# Fitting a nanobody to a sulfur carrier protein

The target is the sulfur carrier subunit of molybdopterin synthase from Planctomycetota, and the binder is a 119-residue nanobody. Every structure and binding effect here is a model's prediction, and none has been measured.

Target sequence: MQDNAMQIDPTPLARGNATLRISLFAGMADLAGCRAVEIEWAGGSVALLRSSLAAALPAIEPLLGRSAVAVGGVYATNEATVPCDAEVAIIPPVSGG

Starting design: EVQLQESGGGLVQAGGSLRLSCAASGRTSSILFMGWFRQAPGKEREFVAEIHWKKGPTYYADSVKGRFTISRDNAKNTVYLQMNSLKPEDTAVYYCAAAVALRRVRWYWGQGTQVTVSS

In silico complex, binder last:
């Protein structure tokens, strides 16, 4: 616990440079070649999260739009807010579905 | 390397309106989203609004839906935040932000513009 009184980050270019770890499951992990990815994240919508992931891992883009995003273990719409320290997972649709 | 310059902040009475502008310069061709965050004294910075730069969809925090509108002028590389029905709790420093995709997504920030809503 190294949070000291919620001091505002004084670094102008780094105010949103926290790293968000995103878990990739099933076919999403296969496409990405990894089971987790880290991106810089300041906060924002699930929609921005999807675009950020597609930019970081172009290989997953074709499946990403059809995949669910879970934030804190709960499925989220594109309009939902993803905090800097969220627990995030990408859950692809099943192939037969 | 994207530089962001906000303008339009100020003092306004509750119920009033204000329009913020943010002009982007530098390597703007890879902007994914532009948007606004705000931070009140003693509070965490919070997401306010964002717009997908190329496609146009907009997204808002629940606290501002119906009152704030984000828009863009791609020819001027500028994003706007129209703030209507302002409340004292909207008082904050408002920061423009850009999420830019090169090899990875990077975030660029303006220096902030103060918005003060008096009752």
């Amino acid at each position: 616990m190294q949070d000291n009184a919620m001091q505002i980050d004084p670094t102008p270019l780094a105010r949103g440079n926290a790293t968000l770890r995103i878990s990739l499951f099933a076919g999403m992990a296969d496409l990405a070649g990894c089971r987790a990815v880290e991106i810089e994240w300041a906060g924002g919508s699930v929609a921005l999260l999807r675009s950020s992931l597609a930019a970081a891992l172009p290989a997953i883009e074709p499946l990403l739009g059809r995949s669910a995003v879970a934030v804190g273990g709960v499925y989220a719409t594109n309009e939902a807010t993803v905090p800097c320290d969220a627990e995030v997972a990408i859950i692809p649709p099943v192939s037969g579905g | 390397e994207v530089q962001l310059q906000e303008s339009g902040g100020g003092l306004v009475q509750a119920g009033g309106s204000l329009r913020l502008s943010c002009a982007a310069s530098g390597r703007t061709s890879s902007i994914l989203f532009m948007g606004w965050f705000r931070q009140a004294p003693g509070k965490e910075r919070e997401f306010v609004a964002e717009i997908h730069w190329k496609k146009g969809p907009t997204y808002y925090a629940d606290s501002v839906k119906g009152r704030f509108t984000i828009s863009r002028d791609n020819a001027k590389n500028t994003v706007y935040l129209q703030m209507n029905s302002l409340k004292p709790e909207d008082t904050a420093v408002y920061y423009c932000a850009a999420a830019v995709a090169l090899r990875r997504v990077r975030w660029y920030w303006g220096q902030g513009t103060q918005v003060t809503v008096s009752s």

Numbering runs sequentially along each chain, without an antibody numbering scheme.

The starting binder sits across a target strand, loop and helix. Its CDR3 residue W107 lies against target E40, W41, A42 and L48, while framework residues F37 and F47 cover the target loop from A42 to G44. In CDR2, E50 hydrogen-bonds to target S45, and Y59 reaches target S45, A47, N78 and E79. Binder L32, F33 and V105 meet the helix, and binder R45, Y95 and W109 gather around target R15.

Each step makes one or more swaps in the current lead, the best binder so far, and is judged against it.

## The target's strand and loop

Problem: With W to V at position 107, is predicted binding tightened or loosened?

Solution: Loosened sharply, by the look of it, so the starting design stays. The tryptophan covers four target residues and hydrogen-bonds to the backbone of target E40. With valine, no reliable pose emerges, probably because this small side chain can neither span that surface nor donate the bond.

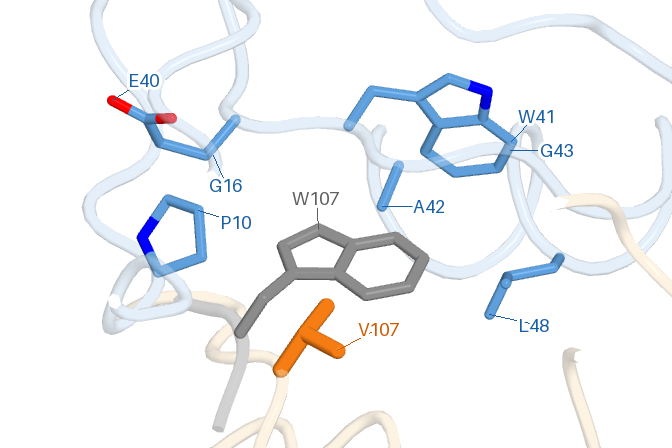
W to V at position 107 near target E40, W41, A42 and L48, with the old side chain gray, the new one orange and target residues blue. Only one of the repeated predictions is pictured each time, with dashes for its possible hydrogen bonds; the discussion ignores those that don't recur across predictions.

Problem: Do E to D at position 50, R to W at 103 and V to F at 105 together increase or decrease predicted binding, or leave it unchanged?

Solution: They decrease it greatly and are dropped. In the lead, binder E50 bonds to target S45, R103 grazes target A55, and V105 rests on target S52. The variant has no dependable pose. Two new aromatics may crowd the helix, but the three effects cannot be separated.

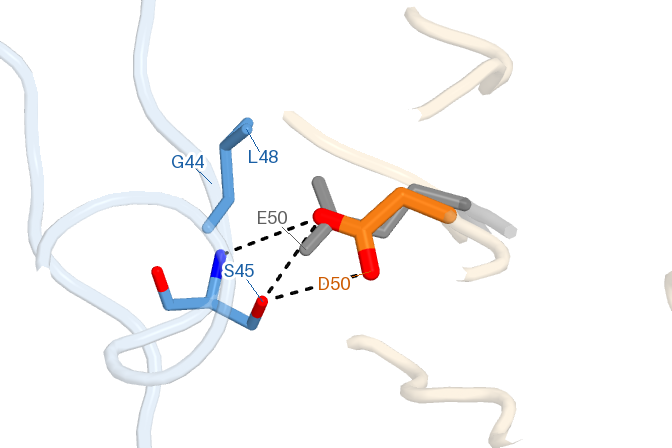
E to D at position 50 beside target G44, S45 and L48.

## Along the target helix

Problem: Is H to D at position 52 expected to increase affinity?

Solution: Yes, a large increase is expected, and this becomes the current lead. The CDR2 histidine only brushes target S51, and aspartate makes no lasting contact. The binder shifts, bringing its A99 onto target L48, while its R45 trades a backbone bond with target R15 for contact with target L13. Losing the ring may permit a better fit, though the contacts don't clearly explain so large a gain.

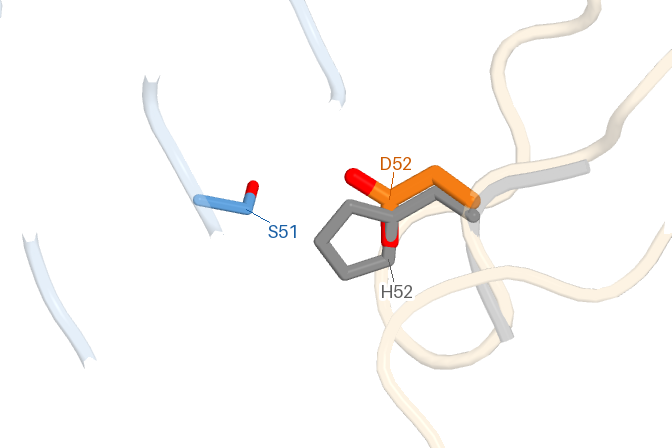
H to D at position 52 near target S51.

Problem: What is the predicted consequence of L to I at position 32?

Solution: Reduced binding, so leucine stays. Both side chains touch target L48 and S51 from CDR1, but the pose moves and binder A99 loses target L48. Isoleucine branches closer to the backbone, which may alter how the loop sits.

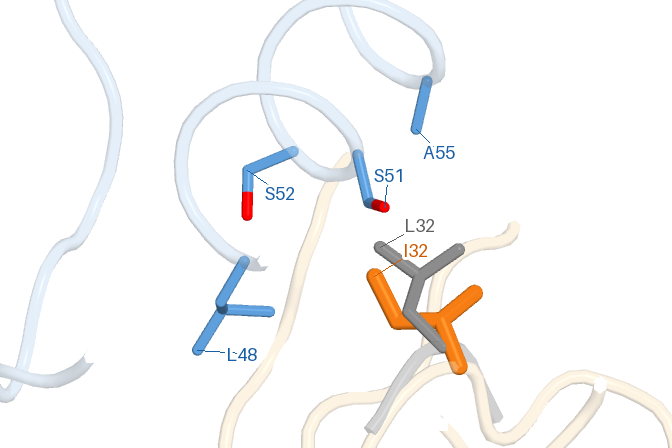
L to I at position 32 beside target L48, S51, S52 and A55.

Problem: Does A to L at position 101 tighten or loosen the modelled binding?

Solution: It loosens it, and the lead is unchanged. The CDR3 alanine scarcely reaches target A55, whereas leucine rests against it. The binder also shifts, so the added contact may come at some cost to the overall fit.

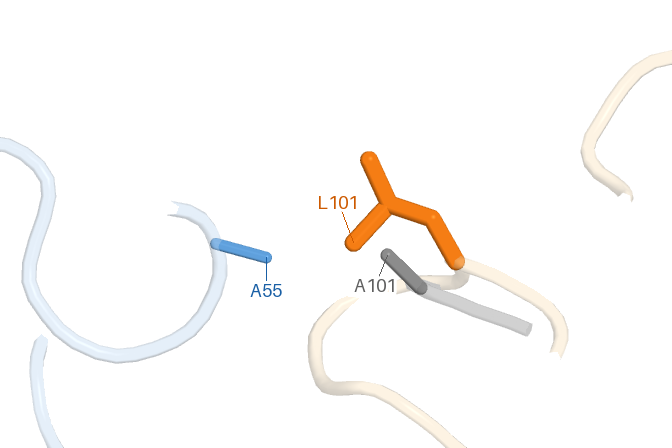
A to L at position 101 beside target A55.

Problem: After F to G at position 33, is predicted binding increased, decreased or unchanged?

Solution: Increased, and the swap is carried forward. The CDR1 phenylalanine lies on target A47 and L48, and glycine gives up nearly all of that contact. As the pose adjusts, binder L32 gains target S52 and E50 nestles against target S45, although contacts with target L13, G44 and N78 go. The ring may have been keeping its neighbours from settling.

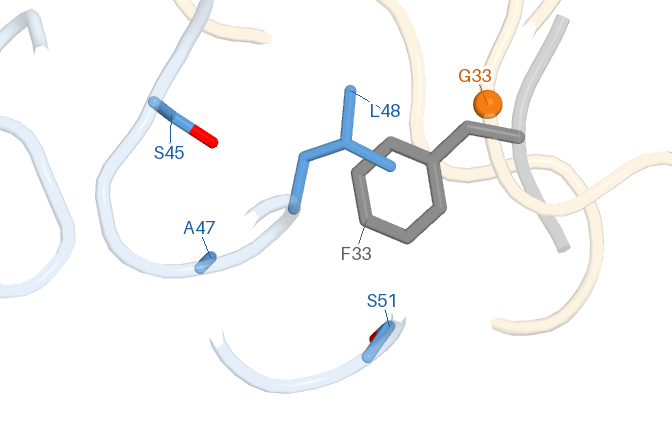
F to G at position 33 near target S45, A47, L48 and S51.

Problem: Are E to D at position 50, D to I at 52 and R to Q at 106 expected to increase affinity?

Solution: Yes, an increase is expected, and all three enter the current lead. The shorter D50 keeps the hydrogen bonds to target S45. I52 covers target A47 and L48, a nonpolar patch that should suit it better than aspartate. Q106, like the arginine, only skims target E40. Binder Y59 regains target N78 and R104 forms a salt bridge with target E40, while the W107 backbone loses a bond there. The credit belongs to the set.

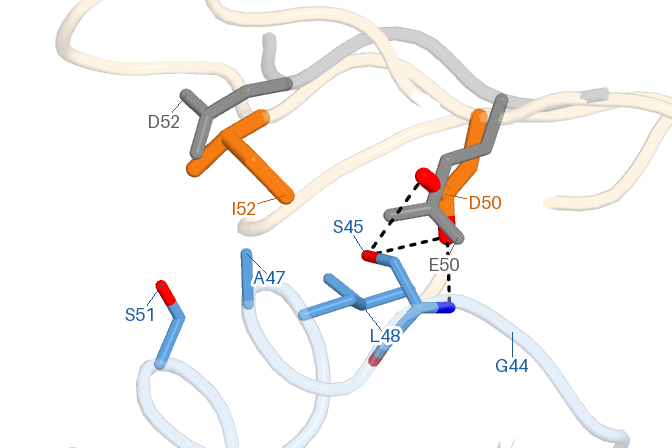
E to D at position 50 and D to I at 52 beside target S45, A47, L48 and S51.

## CDR3 beside target E40 and A55

Problem: What does Q to N at position 106 do to predicted binding?

Solution: It leaves it essentially unaltered, so glutamine stays. Neither amide does more than graze target E40. The salt bridge from binder R104 disappears, while binder R45 bonds to the backbone of target G16 and W107 reaches target N17. These changes may offset each other or simply matter little.

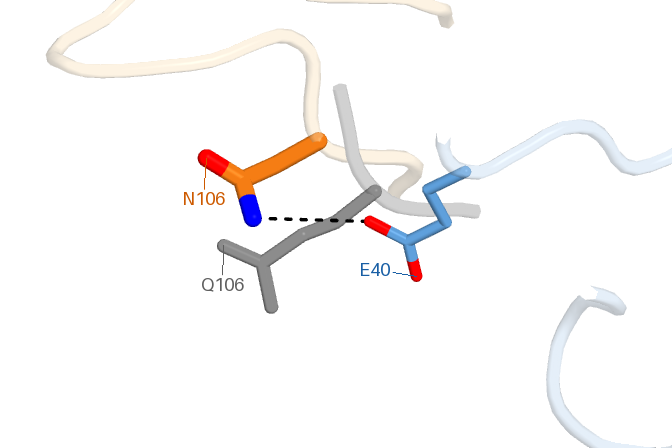
Q to N at position 106 near target E40.

Problem: In this newer lead, does A to L at position 101 tighten or loosen predicted binding?

Solution: Seemingly neither, and alanine stays. Leucine again makes contact with target A55, this time without moving the binder. The same swap can fare differently in a different background, but on neither occasion does the extra contact help.

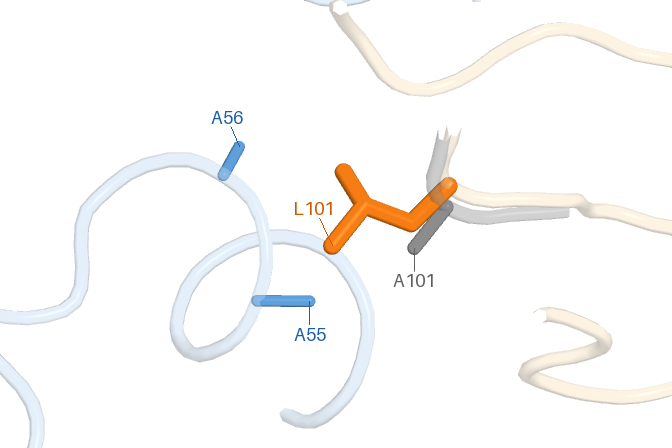
A to L at position 101 near target A55 and A56.

Problem: With R to H at position 104, is modelled binding increased, decreased or unchanged?

Solution: About unchanged, and the lead stands. The shorter, mostly neutral histidine replaces the salt bridge to target E40 with a glancing touch. Binder R45 moves from target A14 to G16, and W107 picks up target N17. The bridge appears dispensable, perhaps because water competes for both charges.

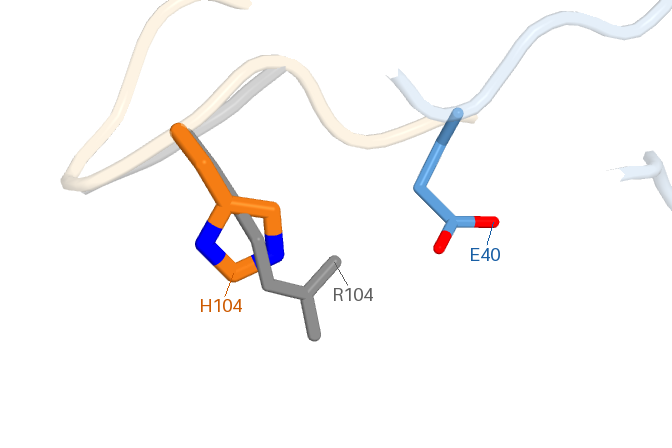
R to H at position 104 near target E40.

## Across the binding face

Problem: Should we expect higher affinity from D to M at position 50, Y to S at 59 and W to R at 107?

Solution: No; a steep decrease is expected, and the set is discarded. No trustworthy pose is found. The swaps remove the acid that bonds to target S45, the ring reaching target N78 and E79, and the tryptophan over target W41 and A42. Any of these losses could contribute.

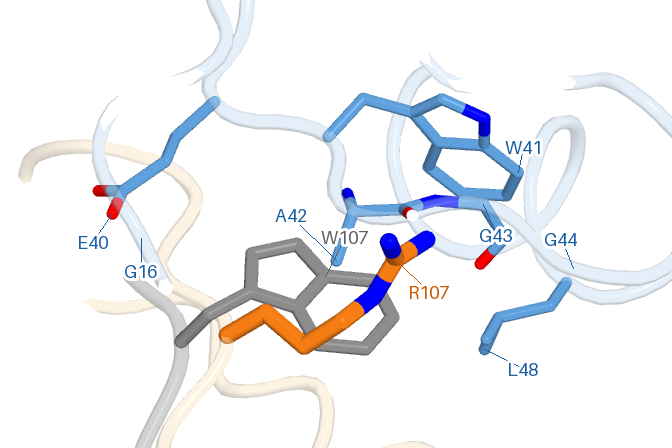
W to R at position 107 near target E40, W41, A42 and L48, with the variant laid onto the earlier design's pose.

Problem: What is the predicted effect of L to I at position 32, Y to G at 59 and V to P at 105?

Solution: Reduced binding, so none is kept. Binder I32 adds target S51 and S52 to its contact with A55, and P105 adds target A56 to S52. However, G59 retains only a faint touch on target S45 and E79, and binder R104 exchanges its salt bridge for a backbone bond to target E38. Losing the tyrosine's broad surface is a plausible cause, though it isn't tested alone.

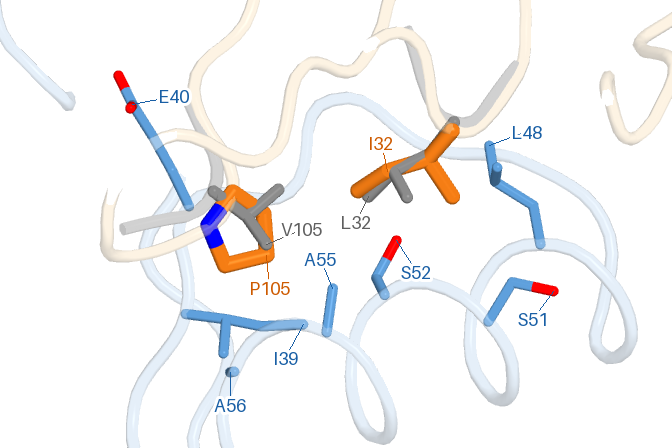
L to I at position 32 and V to P at 105 beside target S51, S52, A55 and A56.

Problem: With I to V at position 52, Y to W at 59 and R to K at 104, is predicted binding tightened or loosened?

Solution: Loosened, by the look of it, and the lead holds. Binder V52 still meets target A47 and L48, but the larger W59 loses target A47 and N78, and K104 finds no stable partner. New contacts with target G16 and N17 don't make up the difference. Since the salt bridge seems expendable, a poorer fit at 59 or 52 is the likelier explanation.

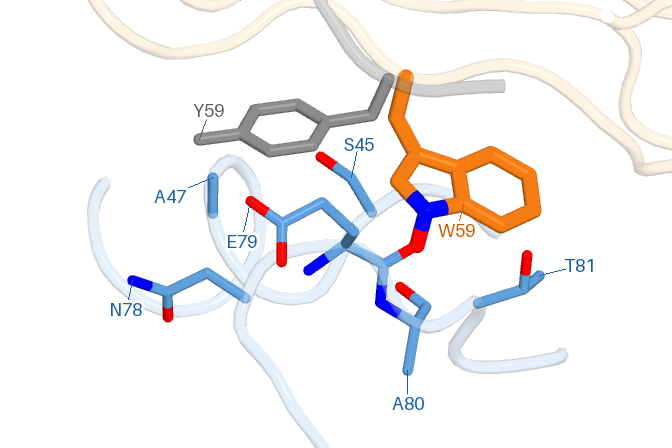
Y to W at position 59 near target S45, A47, N78 and E79.

Problem: Does L to W at position 32 increase, decrease or preserve predicted binding?

Solution: It decreases it greatly, so leucine remains. Tryptophan touches target A55 just as leucine does, but the pose changes. Binder A101 moves onto the helix and V105 reaches target I39, while R45 loses target A14 and the salt bridge breaks. The bulky ring probably pushes the binder out of its preferred position.

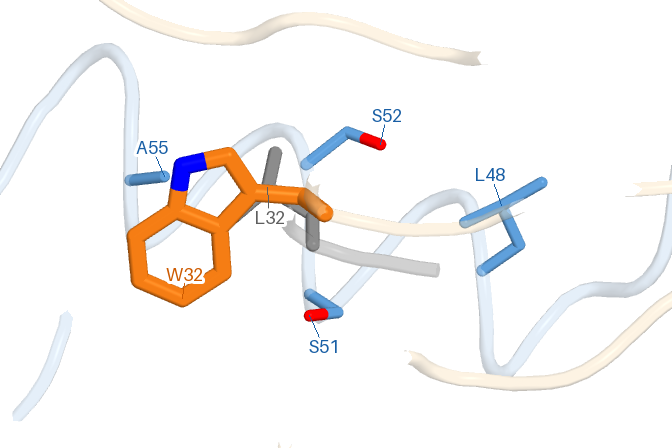
L to W at position 32 beside target L48, S51, S52 and A55.

Problem: Are I to F at position 52, Y to F at 59 and W to Y at 107 expected to raise affinity?

Solution: No; a decrease is expected, and the lead is retained. Binder F52 adds target S51, and F59 keeps all the tyrosine's partners. Y107 bonds to target E40 through its own backbone but no longer reaches target L48, and binder R45 loses its bond to target A14. The smaller ring at 107 is a suspect, though the swaps are judged together.

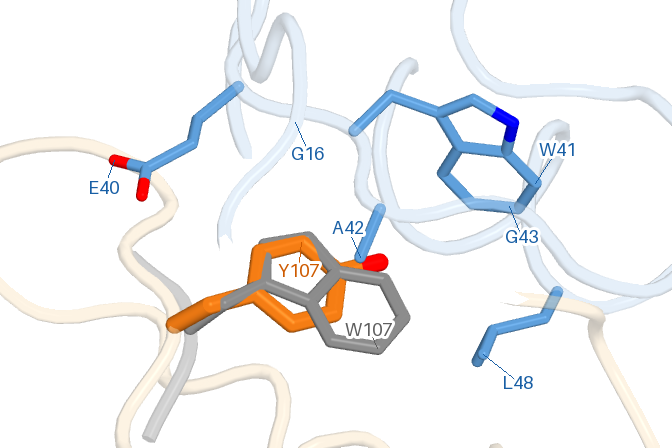
W to Y at position 107 near target E40, W41, A42 and L48.

Problem: What is the predicted consequence of D to P at position 50?

Solution: Greatly reduced binding, so aspartate stays. Proline has no polar side chain to bond with target S45, and it holds no lasting contact. Binder I52 also loses target A47 and L48, and Y59 loses target N78, though I51 picks up target L48. Proline may distort the CDR2 backbone as well as removing the bonds.

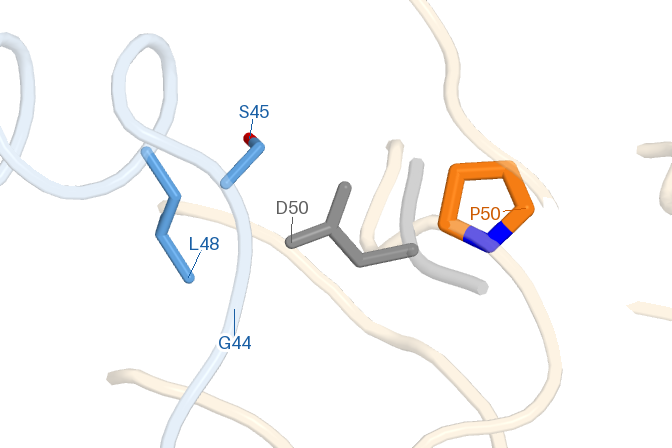
D to P at position 50 beside target G44, S45 and L48.

Problem: Does R to Y at position 104 tighten or loosen modelled binding?

Solution: Seemingly neither, and arginine is kept. Tyrosine gives up the salt bridge to target E40 and finds no steady replacement. As with histidine, the result suggests that this position contributes little.

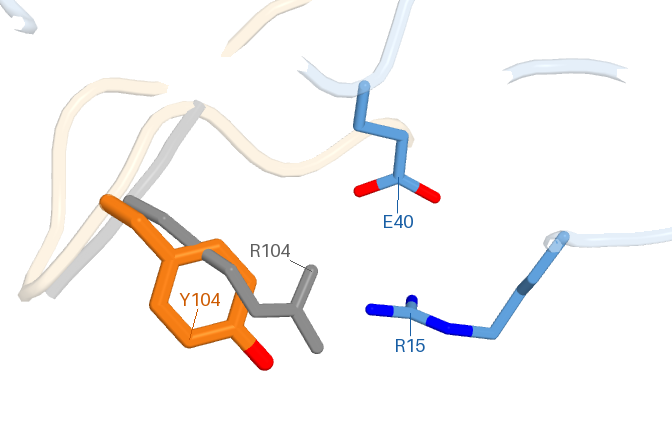
R to Y at position 104 near target R15 and E40.

Problem: With L to A at position 32, D to V at 50 and Q to L at 106, is predicted binding increased, decreased or unchanged?

Solution: Greatly decreased, and the set is dropped. Binder V50 still touches target L48 but cannot hydrogen-bond to target S45. A32 meets target S52 instead of A55, and L106 stays on the fringe of target E40. The pose shifts, costing the salt bridge and binder F47's contact with target T81. The missing S45 bonds are a likely factor, though the smaller residue at 32 may also matter.

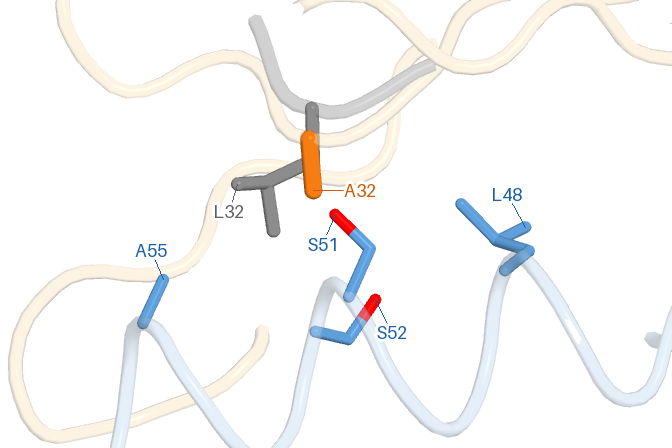
L to A at position 32 beside target L48, S51, S52 and A55.

## What this target wants

The best design overall is the step 7 lead, predicted to bind far better than the start and with a confidently modelled interface. It carries F to G at position 33, E to D at 50, H to I at 52 and R to Q at 106.

Final design: EVQLQESGGGLVQAGGSLRLSCAASGRTSSILGMGWFRQAPGKEREFVADIIWKKGPTYYADSVKGRFTISRDNAKNTVYLQMNSLKPEDTAVYYCAAAVALRRVQWYWGQGTQVTVSS

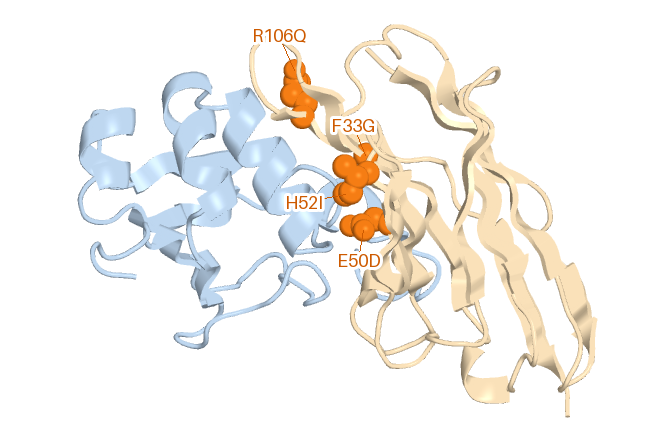
The whole final complex, with the target pale blue, the binder pale orange and side chains that differ from the start as orange spheres.

The predictions favor tryptophan at binder position 107, spanning target E40 to A42 and L48, and an acid at 50 that hydrogen-bonds to target S45. Every variant lacking either fares worse. They also favor keeping tyrosine at 59 to reach target N78 and E79, although it is only ever swapped alongside other residues. Framework F37, R45, F47 and W109 supply further contacts and are never varied.

Against the target helix, modest bulk fares best: leucine at binder position 32, glycine at 33 and, as part of a combined swap, isoleucine at 52 over target A47 and L48. Positions 104 and 106 tolerate the single swaps tried, and the salt bridge to target E40 looks optional.

The predictions argue against tryptophan at 32, proline at 50 and shrinking the side chain at 107. Enlarging 101 brings no predicted benefit, so an added contact is worth judging by how the whole binder sits afterwards.